User: Which surface does this nanobody cover on its target, an ImmA/IrrE family metallo-endopeptidase from Dermacoccus?

Target: MTVADLVLLAESMGVFVRWAPAASMDELAVYQHATRTIWLRDGRADMPTRCSLAHELGHAHYRHEPHGDYRAQERSADEWAARLLISEDEYRSAERLVGHEVGALARELDVTHRLVIAWRRCHKAA

Starting binder: QVQLVESGGGLVQAGGSLRLSCAASGFTYPIVKVAWYRQAPGKEREWVAAIIPQIGRTKYADSVKGRFTISRDNAKNTVYLQMNSLKPEDTAVYYCYVFSSGDYWGQGTQVTVSA

In silico complex, binder last:
């Protein structure tokens, strides 16, 4: 999945994607439910942008609101992003190539450590 | 209530074709990803193919690339697996998987490829 693919997915979900100057926000990304808008901090590399956008799309998918349970919402958004960005084929191929260490897998899969951990949690649960 | 209805399995000779269907209903959250998995007796479940139905993005396991095609009919909320050039090694129970608000699995359909 590319950033362009994720923007197309956002559009199909009725979600606007906008870019903010780096000076105007501290976060890499934020989802505003009231406007169904994802703001992305400009000037970041492809991997952090792609992972942050997928995470915020998780909030949009579940229609998370600011007053909800923050920890549960963040976990669900990470799991959603991990399932979206990491196919089982990609994960199994990466394991065969670089082993089971999270940092090595994150580098091979070109995602954050958090998303590798979230992927494992989703695929270990009964 | 959520339902996944798989169909299209059966017995076929090597080199033949089958088309599997997965019809989805009762989802309250959008369907994000649909995949096919398979499991042969005594083996671990194996991922086969996936599609993101809303944008048409597909991926395939190396073992089936070029022989299998995953596709969608969004009007019918149905995903298909066209399996061509079947081999005895493709013999397995095939499961539909849907990612939406969580993980949803079909009951499976048997595919048997005879030499």
């Amino acid at each position: 999945m590319t950033v362009a693919d994720l923007v197309l997915l956002a559009e199909s979900m009725g979600v606007f994607v906008r870019w903010a100057p780096a000076a105007s926000m501290d976060e890499l990304a934020v989802y505003q439910h009231a406007t169904r808008t994802i703001w992305l901090r400009d000037g970041r590399a492809d991997m952090p942008t792609r992972c942050s956008l997928a995470h915020e799309l998780g909030h949009a998918h579940y229609r998370h609101e600011p007053h909800g349970d923050y920890r549960a919402q963040e976990r669900s958004a990470d799991e959603w992003a991990a399932r979206l960005l990491i196919s089982e084929d990609e994960y199994r191929s990466a394991e065969r190539l670089v082993g089971h260490e999270v940092g090595a897998l994150a580098r091979e899969l070109d995602v954050t450590h958090r998303l590798v951990i979230a992927w494992r949690r989703c695929h270990k649960a009964a | 209530q959520v339902q996944l209805v798989e169909s299209g399995g059966g017995l076929v000779q090597a080199g033949g074709s089958l088309r599997l269907s997965c019809a989805a209903s009762g989802f309250t959250y959008p369907i994000v990803k649909v995949a096919w998995y398979r499991q042969a007796p005594g083996k671990e479940r194996e991922w086969v193919a996936a599609i993101i139905p809303q944008i048409g993005r597909t991926k395939y396991a190396d073992s089936v690339k070029g022989r299998f095609t995953i596709s969608r009919d969004n009007a019918k909320n149905t995903v298909y697996l066209q399996m061509n050039s079947l081999k005895p090694e493709d013999t397995a129970v095939y499961y539909c998987y849907v990612f939406s608000s969580g993980d949803y699995w079909g009951q499976g359909t048997q595919v048997t490829v005879s030499a």

Reply: It covers a mostly helical surface, running from the target's M1 to S12, across H61 and Y62, and on to the stretch from W80 to E90. Numbering is sequential along each chain, with no antibody scheme. All structures and binding changes here are computed, not measured.

User: With the starting binder as the baseline, what does Y29→K do?

Reply: Y29, in CDR1, rests against the target's H61 and Y62. With lysine, predicted affinity is lower, and the binder has no reliable placement. A flexible, charged chain is probably a poor substitute for a ring beside these two aromatic residues.

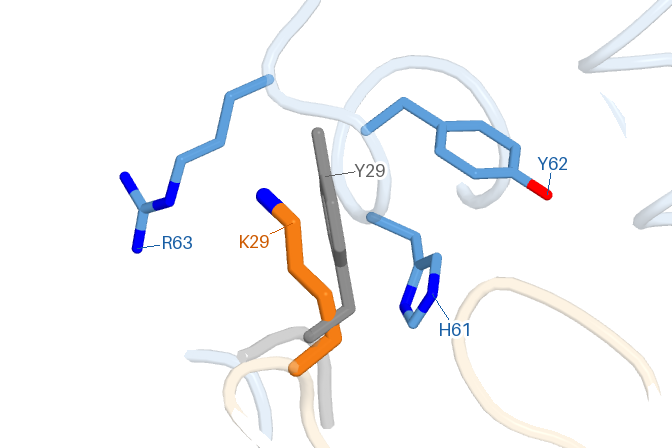
Y29→K near the target's H61, Y62 and R63, with the old side chain gray, the new one orange and target residues blue. In every panel, a dashed line is a polar contact in that particular model; the discussion ignores those that don't recur across predictions.

User: And K59→L?

Reply: K59, in CDR2, forms a salt bridge with the target's E90. The substitution is predicted to be harmless, though no improvement, so lysine stays. Leucine makes no consistent target contact, which suggests that this charge pair contributes little.

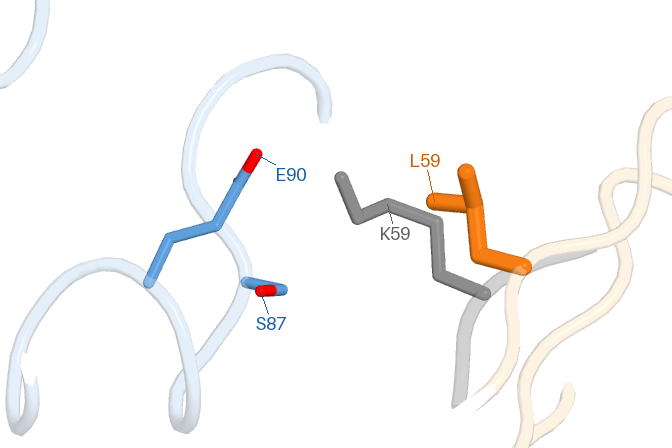
K59→L beside the target's S87 and E90.

User: What about Y29→F?

Reply: This removes only the hydroxyl from the ring lying against the target's H61 and Y62. Predicted affinity is about the same, and the baseline keeps tyrosine. Phenylalanine touches both residues too. Taken with the lysine variant, this points to the ring as the useful part.

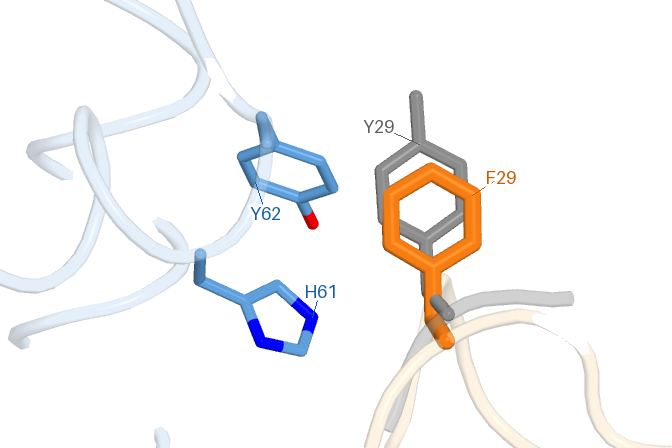
Y29→F with the target's H61 and Y62.

User: How does D103→Y fare?

Reply: D103, in CDR3, makes a salt bridge with the target's R83. The variant is expected to be a much weaker binder, and its position on the target is uncertain. Tyrosine is neutral and bulky, so lost charge pairing or crowding could be responsible.

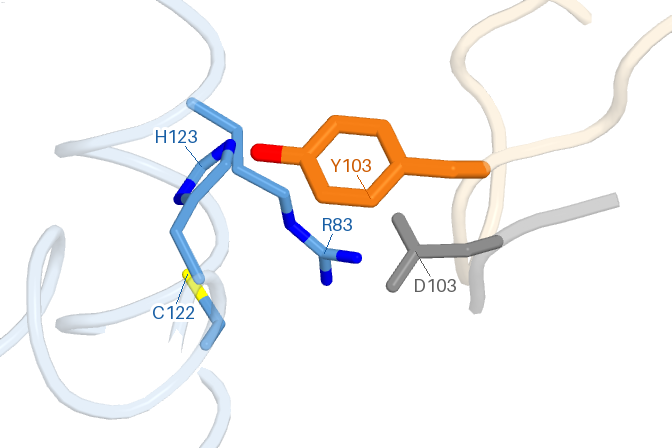
D103→Y near the target's R83, C122 and H123.

User: And D103→H?

Reply: Histidine replaces the same partner of the target's R83. This is predicted to be severely damaging, again with no dependable binding arrangement. Both replacements lack a negative charge, so aspartate's pairing with arginine probably matters, although both also add a ring.

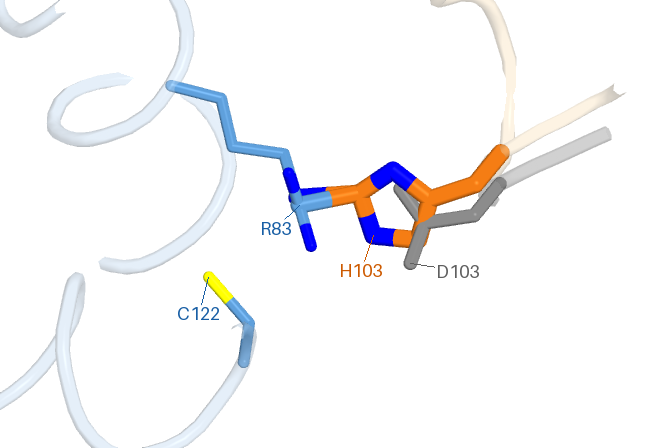
D103→H near the target's R83 and C122.

User: What happens with F99→W?

Reply: F99, in CDR3, sits against the target's W80 and R83. The modelled interaction gets stronger, and this variant becomes the baseline. Tryptophan keeps both contacts and reaches the target's L84, so its larger ring plausibly covers the patch better. Elsewhere, the binder's Y97 gains a hydrogen bond to R83, while its Y37 and S101 lose theirs to the target's E88 and Y62.

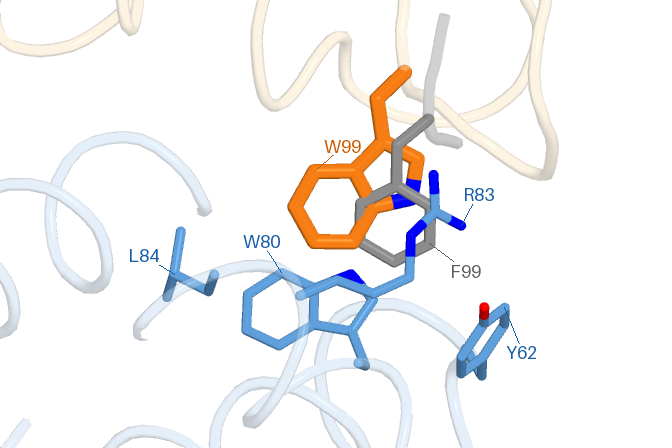
F99→W among the target's Y62, W80, R83 and L84.

User: What does I55→P do?

Reply: In this baseline, I55 in CDR2 nestles against the target's M1, D5, L8 and L9. Predicted affinity is far lower with proline, and no trustworthy complex emerges. Proline offers the leucines less hydrophobic surface and may also distort the loop.

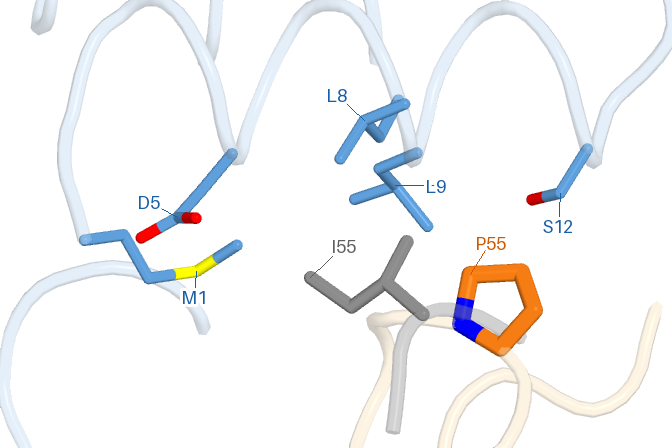
I55→P with the target's M1, D5, L8, L9 and S12.

User: And I55→Y?

Reply: Tyrosine takes over the same spot beside the target's M1, D5, L8 and L9. It is predicted to be very harmful, leaving the binder's placement unresolved. Since neither a smaller nor a larger residue serves, the site seems to suit isoleucine's branched aliphatic shape.

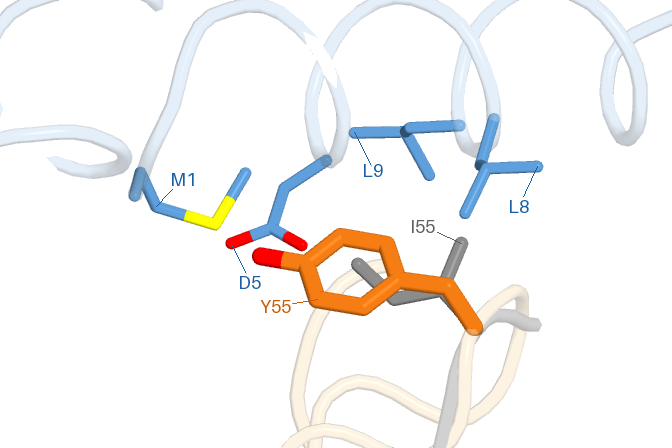
I55→Y, with the variant laid onto the earlier design's pose, beside the target's M1, D5, L8 and L9.

User: What about W99→L?

Reply: W99 spans the target's W80, R83 and L84. With leucine, the modelled interaction gets weaker. L99 still touches W80 and R83 but misses L84, and the binder's Y97 loses its hydrogen bond to R83. The binder's S101 regains its backbone bond to Y62 and its D103 lies closer against R83, but these apparently cannot make up for the broad ring.

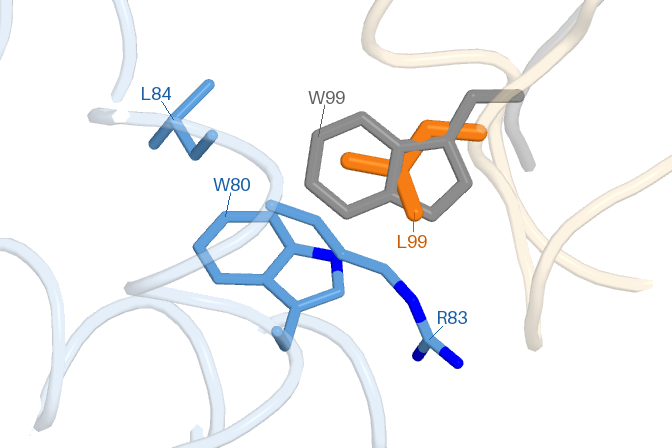
W99→L with the target's W80, R83 and L84.

User: How does Q54→L fare?

Reply: Q54, in CDR2, touches the target's S12. The substitution is predicted to be advantageous and joins W99 in the baseline. Leucine keeps that contact, adds one with the target's L9, and hydrogen-bonds to S12 through its backbone. It probably extends the hydrophobic contact that neighbouring I55 makes with this helix.

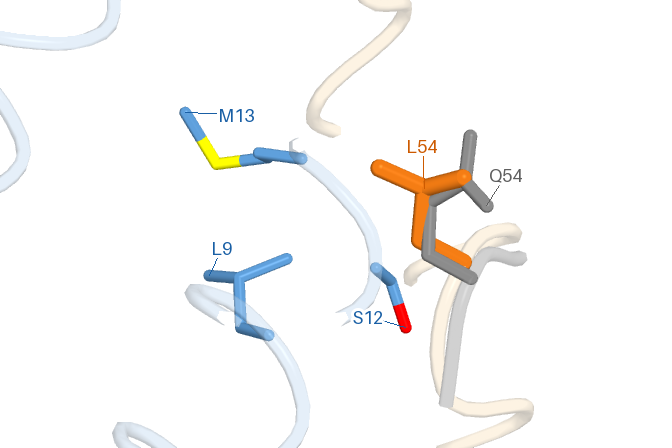
Q54→L beside the target's L9, S12 and M13.

User: And W99→T?

Reply: This removes the ring covering the target's W80, R83 and L84. A much weaker binder is expected, with no well-defined way of docking. Small, polar threonine likely leaves most of that patch uncovered.

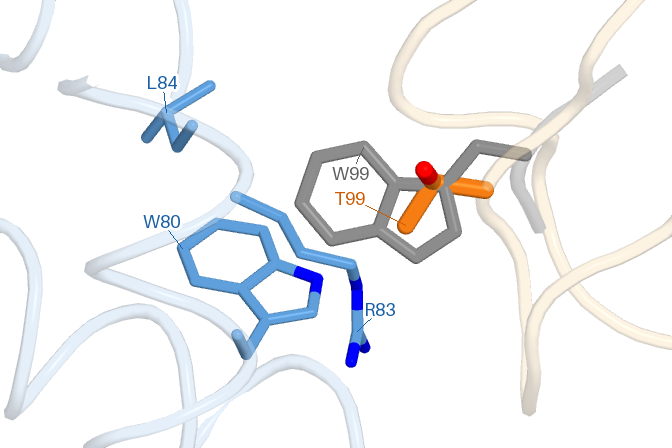
W99→T with the target's W80, R83 and L84.

User: What happens with P30→E?

Reply: P30, in CDR1, leans on the target's H61. Predicted affinity is higher, so the baseline now carries E30, L54 and W99. Glutamate touches the target's M13, hydrogen-bonds to H61 and forms a salt bridge with R63. An acidic side chain plausibly suits this arginine-containing surface, though freeing the loop from proline could also contribute.

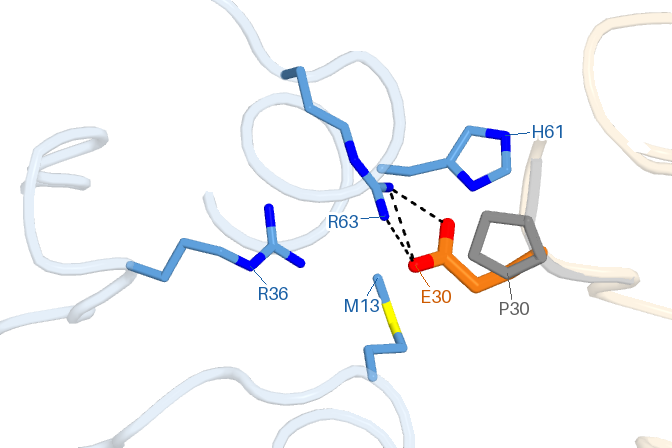
P30→E among the target's M13, R36, H61 and R63.

User: What does W99→T do with E30 present?

Reply: W99 still lies against the target's W80, R83 and L84. Threonine is predicted to be highly damaging here too, and the complex is again uncertain. The new CDR1 contacts do not appear to compensate for losing the ring.

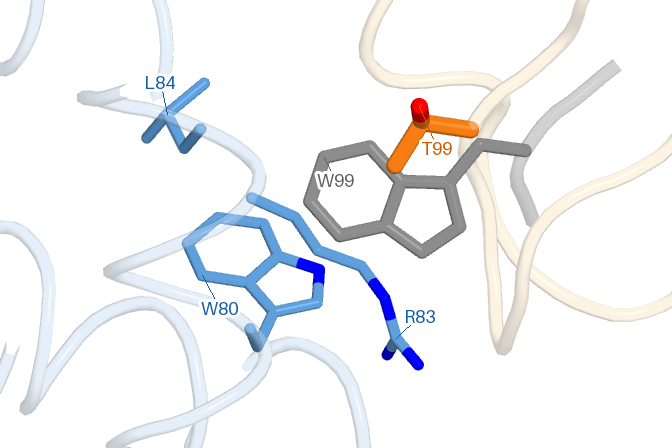
W99→T in the E30 baseline, with the target's W80, R83 and L84.

User: And E30→D?

Reply: E30 engages the target's M13, H61 and R63. Shortening it by one carbon is predicted to be tolerated, without gain, so glutamate stays. Aspartate only grazes M13 and H61 and lacks the salt bridge, so the contacts don't explain the tie. What the two share, a negative charge or a backbone freer than proline's, may matter more than any particular bond.

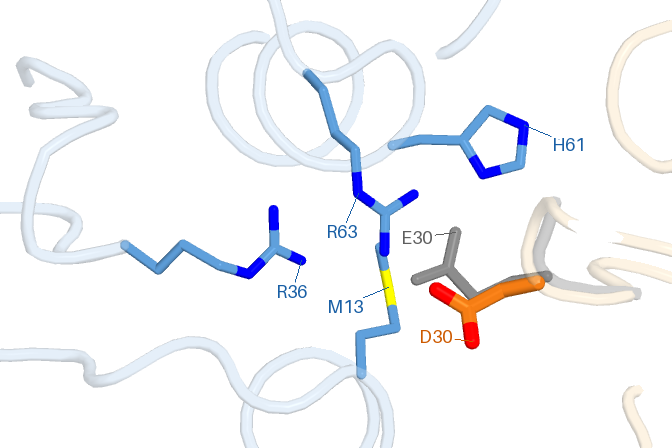
E30→D among the target's M13, R36, H61 and R63.

User: What about W99→L on this baseline?

Reply: Leucine again replaces the ring against the target's W80, R83 and L84. This time the modelled interaction gets far weaker. L99 touches R83 and L84 but not W80. The binder's E30 loses its M13 contact and H61 hydrogen bond, and its L54 loses the bond to S12. Its K33, R45 and I55 gain contacts with the target's R83, E88 and D5, respectively. Such scattered changes suggest that tryptophan helps seat the whole binder.

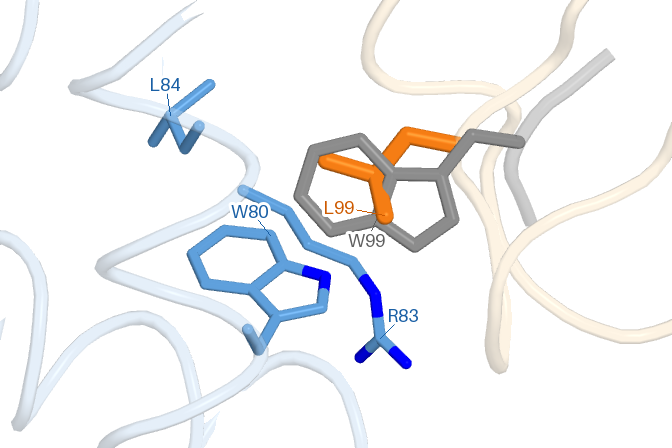
W99→L in the E30 and L54 baseline, with the target's W80, R83 and L84.

User: And K33→T?

Reply: K33, in CDR1, only brushes the target's R83 in this baseline. Predicted affinity is far lower with threonine, which has no lasting target contact. Losing so slight a contact doesn't explain the drop. Lysine, which hydrogen-bonds to R83's backbone in the starting design, may help support the binder's loops.

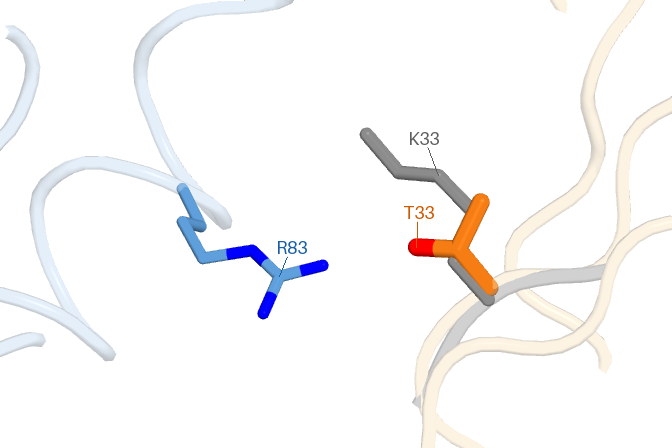
K33→T near the target's R83.

User: Which design comes out best overall?

Reply: The baseline carrying P30→E, Q54→L and F99→W is expected to be a much stronger binder than the starting design, and its interface is confidently predicted.

Its sequence is: QVQLVESGGGLVQAGGSLRLSCAASGFTYEIVKVAWYRQAPGKEREWVAAIIPLIGRTKYADSVKGRFTISRDNAKNTVYLQMNSLKPEDTAVYYCYVWSSGDYWGQGTQVTVSA

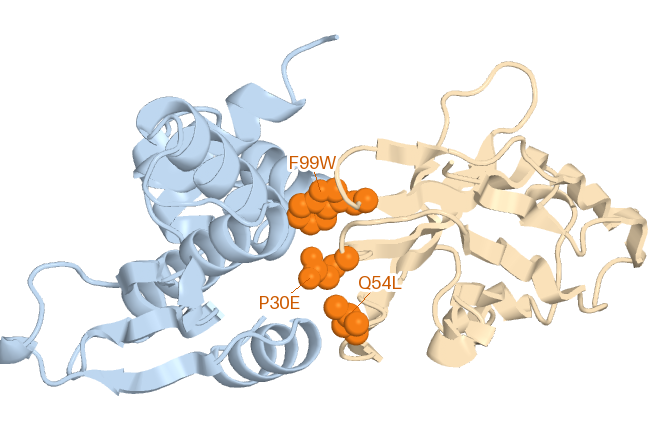
The whole final complex, with the target pale blue, the binder pale orange and side chains that differ from the start as orange spheres.

User: What does this target want from a binder?

Reply: The predictions favor tryptophan at binder position 99 against the target's W80, R83 and L84, with aspartate at 103 pairing with R83. On the target's first helix, they favor aliphatic side chains: leucine at 54 by L9 and S12, and isoleucine at 55 by L8 and L9. Around the target's H61, they favor tyrosine or phenylalanine at 29 and either acidic residue at 30. Lysine is preferred over threonine at 33 despite its faint contact, whereas the charge at 59 looks dispensable.

They argue against leucine or threonine at 99, tyrosine or histidine at 103, proline or tyrosine at 55, and lysine at 29.